Biochemist: A cysteine sits in a loop at the binding site of our target, a VOC family protein from the Terrabacteria group.

The target sequence is: MTLKMEHNCICVTDLDRTIRFYEEALQLTVRRRKSADDREIVFLGSDLVPHQIEVIQMKDHPGPYELGENPTHLAFRADDIDAAREFHTKMGCFHHDLPAFGVYFIQDPDGYLCEIMPTRR

The starting minibinder is: GLTPEERFERTFEYFPEAARALLEAVATGDDEEVIAFALENPNLRGLAEEVLELDSPEERRALLEAMARVAERVLRRQ

Here is the predicted structure of the unmutated complex.
Amino acid sequence: MTLKMEHNCICVTDLDRTIRFYEEALQLTVRRRKSADDREIVFLGSDLVPHQIEVIQMKDHPGPYELGENPTHLAFRADDIDAAREFHTKMGCFHHDLPAFGVYFIQDPDGYLCEIMPTRR
Amino acid sequence: GLTPEERFERTFEYFPEAARALLEAVATGDDEEVIAFALENPNLRGLAEEVLELDSPEERRALLEAMARVAERVLRRQ
């Protein structure tokens, strides 16, 4: 028996804003859409890896979500981490760094963190 | 690429609390105080650095006024 990692999930208040953010910040695009009576769903991804971010906008939750204190995040590797950091700073999404680990974090419009790491050497 | 105003608009759409903070700073401070505030706000730092690349106080003021106009426009739509 084998299990494969397919996606993680976030709930957001404005689906179009999230799609634009992830396209600009992380070069992800919509790979699949689903609709239900109570929600809209997109899956964001790229041709680089099969993993996707499931993004859900609940039709009955217009205000912000309470994310709590847990700094859960999704990690990405940048081929040029210094150039990526400058880009994310200009974009306004740079959040903080961890110099001891050589990484930094960006924050999306709903407060979800993404970790930016260098490529493996 | 995006023009400066297109980048301001996207930043404020992503982070409307940063737009509110910028407008409060503009309302209570001079240009130097606004720039100093924006350099300390991660959502605004990149925009503040663009202002500082301009040499003249008149050009800096004009760009800060454009940022404020865009922030007001974005917040009105939300």
């Amino acid at each position: 028996m084998t299990l494969k990692m397919e996606h993680n999930c976030i709930c957001v208040t404005d689906l179009d804003r999230t799609i634009r953010f992830y396209e600009e910040a992380l070069q992800l695009t919509v790979r699949r859409r689903k609709s239900a009576d109570d929600r809209e769903i997109v899956f964001l991804g790229s041709d680089l890896v099969p993993h996707q971010i499931e993004v859900i906008q609940m039709k009955d939750h217009p205000g912000p979500y309470e994310l709590g204190e847990n700094p859960t995040h999704l990690a990405f590797r940048a081929d040029d981490i210094d150039a990526a950091r400058e880009f994310h700073t200009k974009m306004g999404c740079f959040h903080h760094d961890l110099p001891a680990f050589g990484v930094y974090f960006i924050q999306d419009p709903d407060g979800y963190l993404c970790e930016i790491m260098p490529t493996r050497r | 690429g995006l023009t400066p105003e297109e980048r301001f608009e996207r930043t404020f759409e992503y982070f409307p609390e940063a737009a509110r903070a910028l407008l409060e700073a503009v309302a209570t401070g001079d240009d130097e105080e606004v720039i100093a505030f924006a350099l300390e706000n991660p959502n605004l730092r990149g925009l503040a650095e663009e202002v500082l690349e301009l040499d003249s106080p008149e050009e800096r003021r004009a760009l800060l006024e454009a940022m404020a106009r865009v922030a007001e426009r974005v917040l009105r739509r939300q």

Structural biologist: Every structure and outcome here is computed, with no assay behind it. Each variant is compared with the reference, the best binder so far.

Biochemist: Gain, loss or no change from E49I/E50D/E65R?

Structural biologist: A large predicted loss. Binder position 49 stops grazing target Thr89, and binder Glu13 loses its backbone hydrogen bond to target Arg17. Positions 50 and 65 make no lasting contact either way, so the cause is unclear.

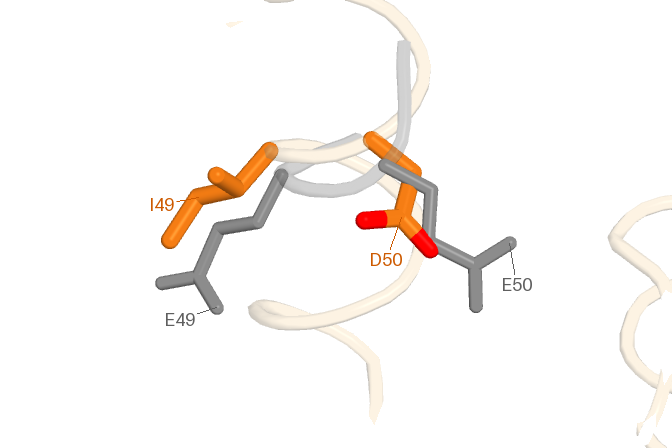
E49I and E50D, with the old binder laid onto the new pose: old side chains are gray, new ones orange, and target residues, too distant to appear here, otherwise blue. Here and below, any dashes link polar atoms that lie close in one sampled model; the text goes by what most predictions agree on, which may be fewer bonds.

Biochemist: How does N43Q/R73E affect affinity?

Structural biologist: Predicted affinity increases, making this the reference. Binder Asn43 hydrogen-bonds to the backbone of target Gly92, which the longer Gln43 only brushes; position 73 stays off the interface. Binder Phe15 trades target Gln107 for Pro109, while contacts with target Arg17 fade. None of this clearly explains the gain.

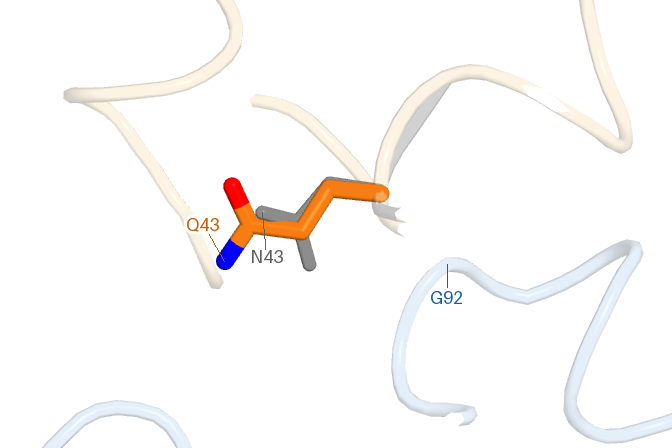
N43Q beside target Gly92.

Biochemist: Could E13Q/F15M/P16E give a tighter hold?

Structural biologist: No, a far looser one is predicted, with no reliable pose. Binder Glu13 and Pro16 only skim target Arg17, whereas Phe15 rests against target Gly92, Cys93 and Pro109. Losing that flat ring is a plausible cause, though not isolated.

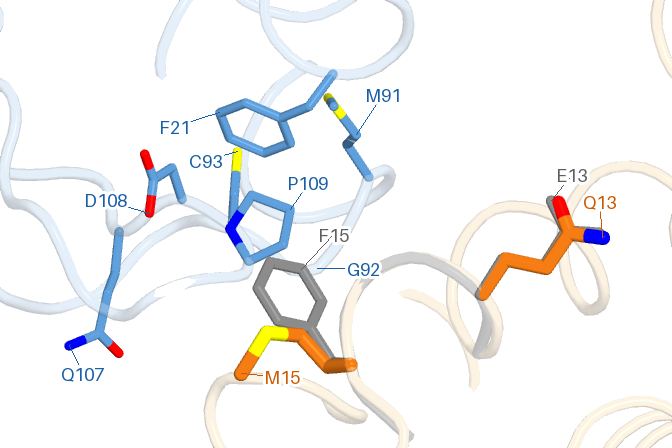
F15M and E13Q laid onto the earlier pose, near target Phe21, Gly92, Cys93 and Pro109.

Biochemist: Does Y14T/E49P outperform the reference?

Structural biologist: No, it is predicted to underperform badly and cannot be placed confidently. Binder Tyr14 lies against target Arg20, Phe21, Met91 and Pro109, hydrogen-bonding to Glu24 and the Arg20 backbone. Threonine probably lacks the reach, and Pro49 may distort the binder's fourth helix.

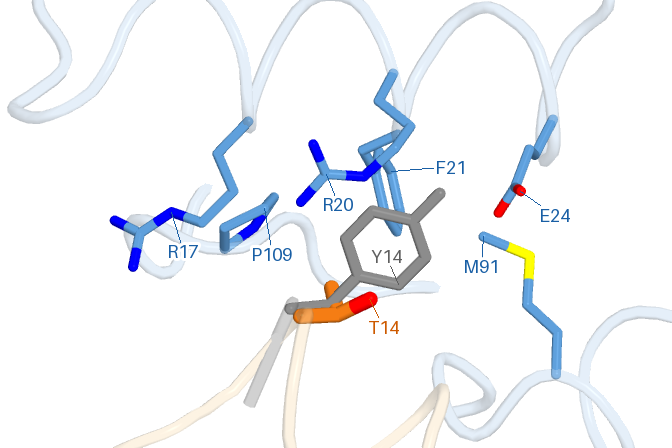
Y14T among target Arg20, Phe21, Glu24, Met91 and Pro109.

Biochemist: Would G29H/E49I help or hurt?

Structural biologist: It helps in the prediction, and both mutations are kept. Binder loop position 29 stays out of contact, Ile49 drops the faint touch on target Thr89, and binder Arg10 nears the similarly charged target Arg20. These contacts don't account for the improvement.

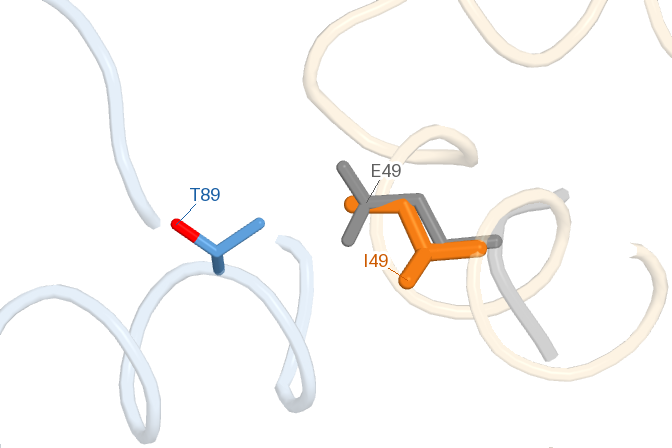
E49I near target Thr89.

Biochemist: Does L39E/L52G/E65R give better affinity than the reference?

Structural biologist: Yes, better computed affinity, so it becomes the reference. None of these positions steadily touches the target, before or after, suggesting an indirect effect. Binder Phe15 now reaches target Phe21, while target Arg20 loses both its uncomfortable neighbor, binder Arg10, and its salt bridge to binder Glu13.

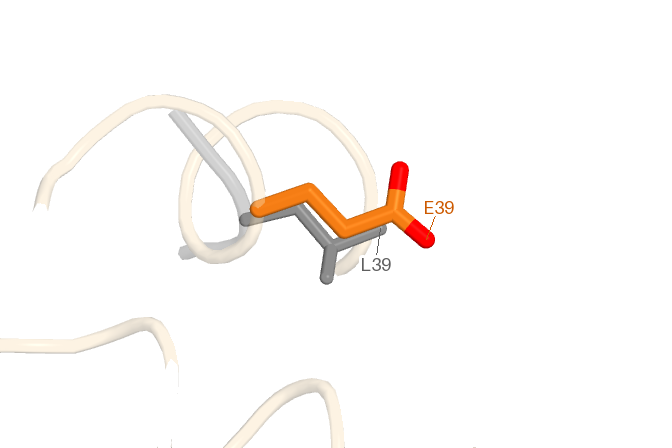
L39E, with no target residue close enough to draw.

Biochemist: Is F15A/R45Y a gain, a loss or neither?

Structural biologist: A heavy predicted loss, without a dependable pose. Alanine's methyl is unlikely to fill the space binder Phe15 occupies between target Phe21 and the loops. Binder Arg45, which leans on target Thr89, is also replaced, so either may contribute.

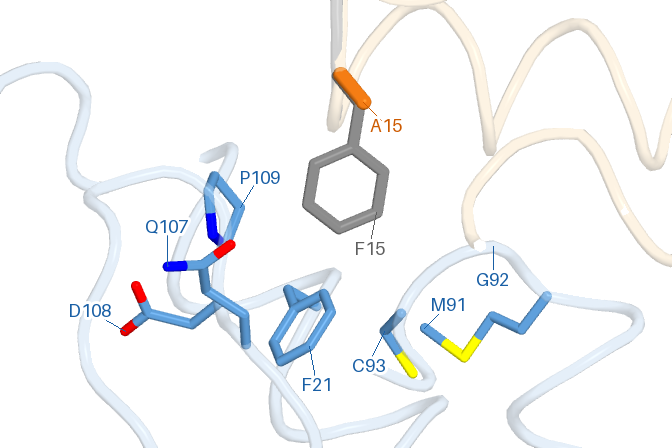
F15A laid onto the earlier pose, near target Phe21, Gly92, Cys93 and Pro109.

Biochemist: What does R7E/F15M/Q43F do to affinity?

Structural biologist: Modelled affinity falls sharply, and the pose is uncertain. Binder Arg7 forms a salt bridge with target Glu24 and lies against Met91, so glutamate could turn attraction into repulsion. The binder also loses its Phe15 ring and gains bulk near target Gly92.

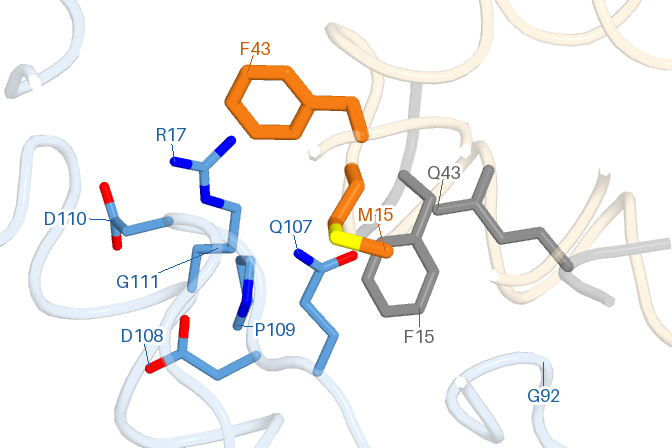
F15M and Q43F near target Arg17, Gly92, Gln107 and Pro109.

Biochemist: Could L2H/F15Y/I49T tighten the hold?

Structural biologist: No, the expected hold is much looser. Binder Tyr15 hydrogen-bonds to the backbone of target Gln107 but loses packing against Phe21, Asp108 and Pro109, perhaps because its hydroxyl displaces the ring. Binder positions 2 and 49 lose faint contacts, and Arg7 and Arg45 lose firmer ones.

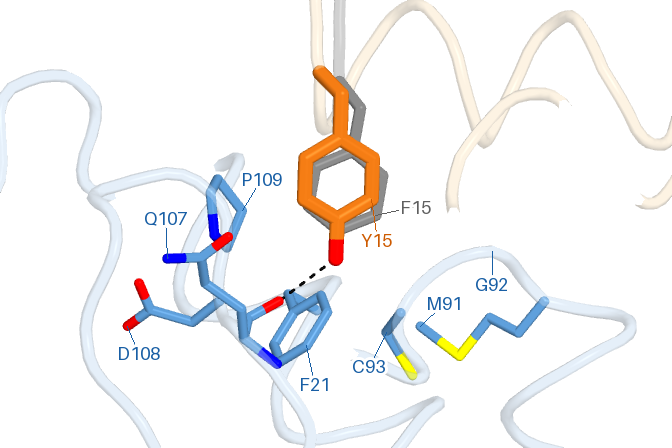
F15Y among target Phe21, Gly92, Cys93 and Gln107.

Biochemist: Does T11V/Y14F/G46L outperform the reference?

Structural biologist: No, predicted binding is far worse. Removing hydroxyls costs binder Thr11 its hydrogen bond to the target Met91 backbone, and binder Tyr14 its bonds to target Glu24 and the Arg20 backbone. Binder Leu46 settles against target Lys90, which glycine only grazes, but apparently cannot compensate.

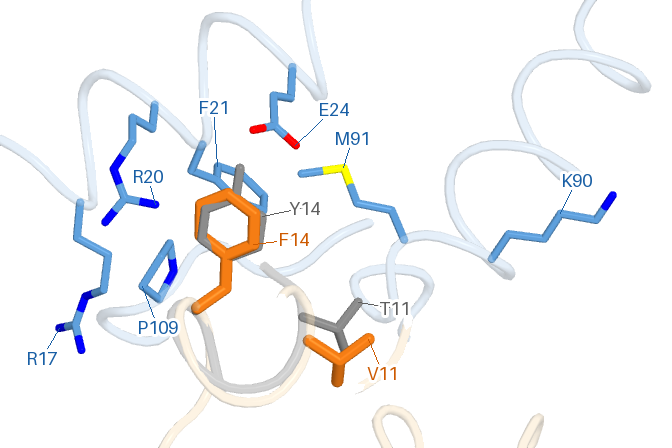
Y14F and T11V near target Arg20, Glu24, Lys90 and Met91.

Biochemist: Would L2I/Y14F help or hurt?

Structural biologist: It is predicted to hurt greatly. Binder Phe14 keeps the ring's packing but again lacks the hydrogen bonds, which points to the hydroxyl. However, binder position 2 also leaves target Glu24, and binder Arg7 releases target Glu24 and Met91, so L2I may share the blame.

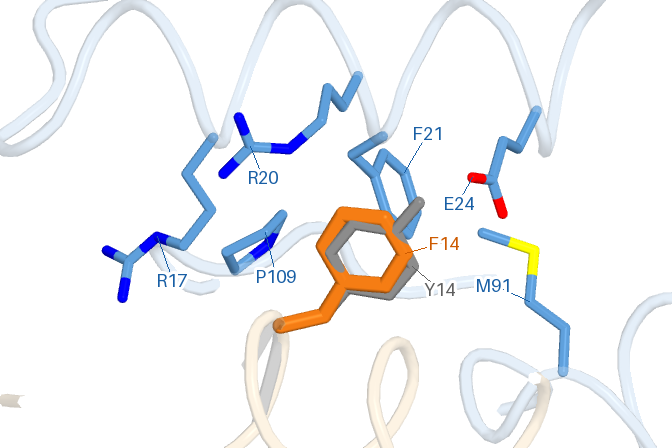
Y14F among target Arg17, Arg20, Phe21 and Glu24.

Biochemist: Does R7H/F15W improve on the reference's affinity?

Structural biologist: No, computed affinity is much poorer. Binder His7 exchanges arginine's contacts with target Glu24 and Met91 for a hydrogen bond to the Lys90 backbone. Binder Trp15 keeps target Phe21, Gly92 and Cys93 but misses Asp108 and Pro109; the larger ring may fit poorly.

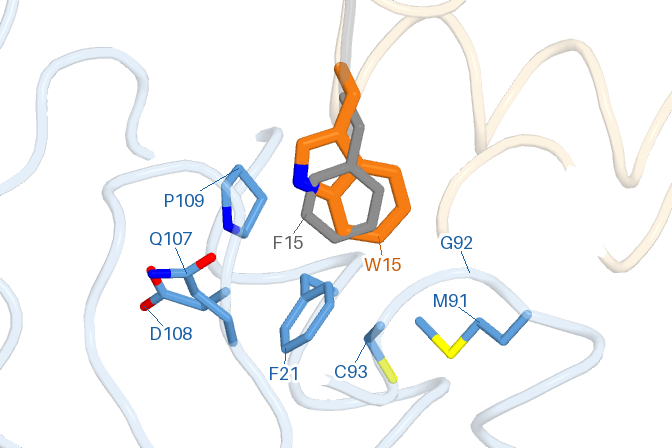
F15W among target Phe21, Cys93, Asp108 and Pro109.

Biochemist: Gain, loss or no change from L2A/Q43F?

Structural biologist: A large modelled loss. Binder Phe43 lies against target Gln107 instead of brushing Gly92, but binder position 2 loses its light touch on target Glu24, and binder Arg7 disengages again. The new packing may not repay the lost salt bridge.

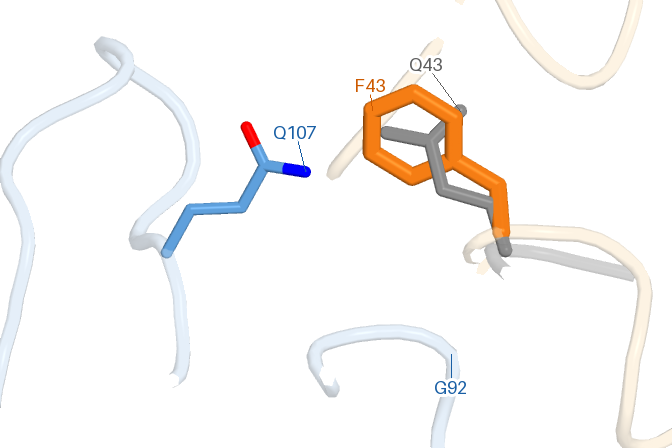
Q43F beside target Gly92 and Gln107.

Biochemist: How would you evaluate R7F/R10L?

Structural biologist: Predicted affinity drops steeply. Both binder arginines give up salt bridges with target Glu24. Binder Phe7 rests on target Lys90 and Met91, while binder Leu10 hardly reaches target Arg20 and Glu24. Neither can balance a carboxylate, which probably outweighs the salt bridges gained elsewhere.

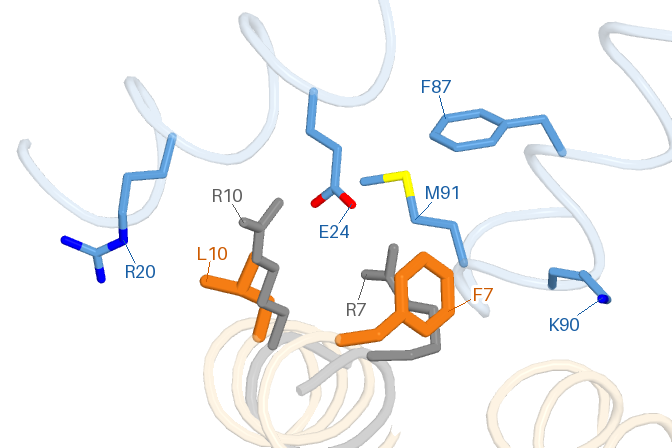
R7F and R10L near target Arg20, Glu24, Lys90 and Met91.

Biochemist: Could L2D/Q43I/G46N give a tighter hold?

Structural biologist: No, a far looser one in the prediction. Binder positions 43 and 46 remain marginal contacts, and Asp2 leaves target Glu24. Binder Arg45 gains a hydrogen bond to the target His95 backbone, but binder Arg7 disengages and Phe15 loses target Phe21, possibly a poor trade.

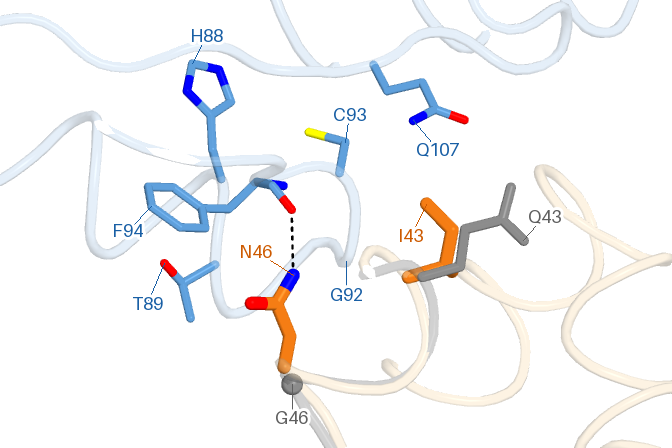
G46N and Q43I near target Thr89, Gly92 and Gln107, with the old binder laid onto the new pose.

Biochemist: Does E13P/Q43L/R45Y outperform the reference?

Structural biologist: No, it is expected to bind far worse, and no trustworthy pose emerges. Binder Glu13 and Gln43 make only slight contacts, but proline could disrupt the first helix just before Tyr14. Replacing binder Arg45 may also cost the packing against target Thr89.

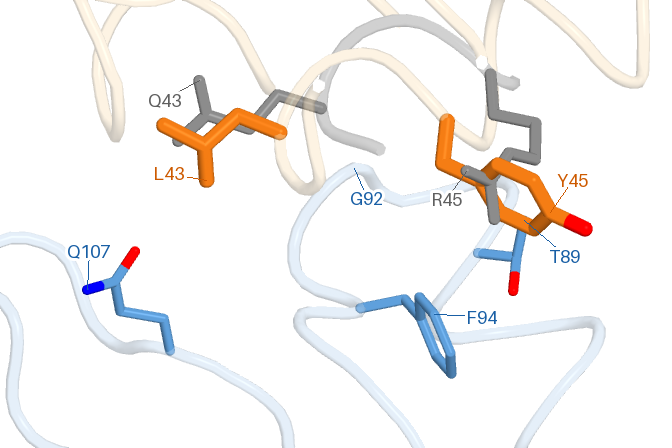
R45Y and Q43L near target Thr89, Gly92, Phe94 and Gln107.

Biochemist: Which design is best overall?

Structural biologist: The one carrying G29H/L39E/N43Q/E49I/L52G/E65R/R73E, predicted to bind far better than the start, with a confidently modelled interface.

Its sequence is: GLTPEERFERTFEYFPEAARALLEAVATHDDEEVIAFAEENPQLRGLAIEVGELDSPEERRALLRAMARVAEEVLRRQ

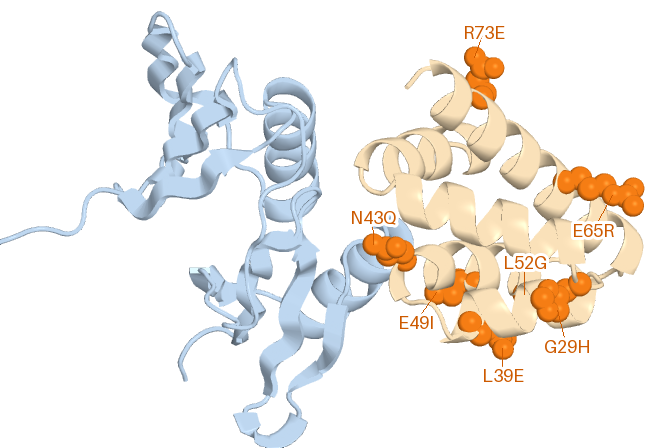
The final complex, with the target pale blue, the binder pale orange and side chains that differ from the start as orange spheres.

Biochemist: So what does this target want from a binder?

Structural biologist: The predictions favor an aromatic pair. Binder Tyr14 offers a ring to target Arg20, Phe21, Met91 and Pro109, plus a hydroxyl for Glu24 and the Arg20 backbone. Binder Phe15 fits against target Phe21, Gly92, Cys93, Asp108 and Pro109. Around them, the favored binder has arginines at 7 and 10 for target Glu24, Thr11 to hydrogen-bond with the target Met91 backbone, and Arg45 against target Thr89.

The predicted gains come from peripheral mutations that leave these residues intact. Since mutations come in groups, individual blame is inferred, but the predictions argue against replacing binder Phe15 even with another aromatic, removing those hydroxyls or arginines, putting hydrophobic residues at 43, or introducing proline into the contacting helices.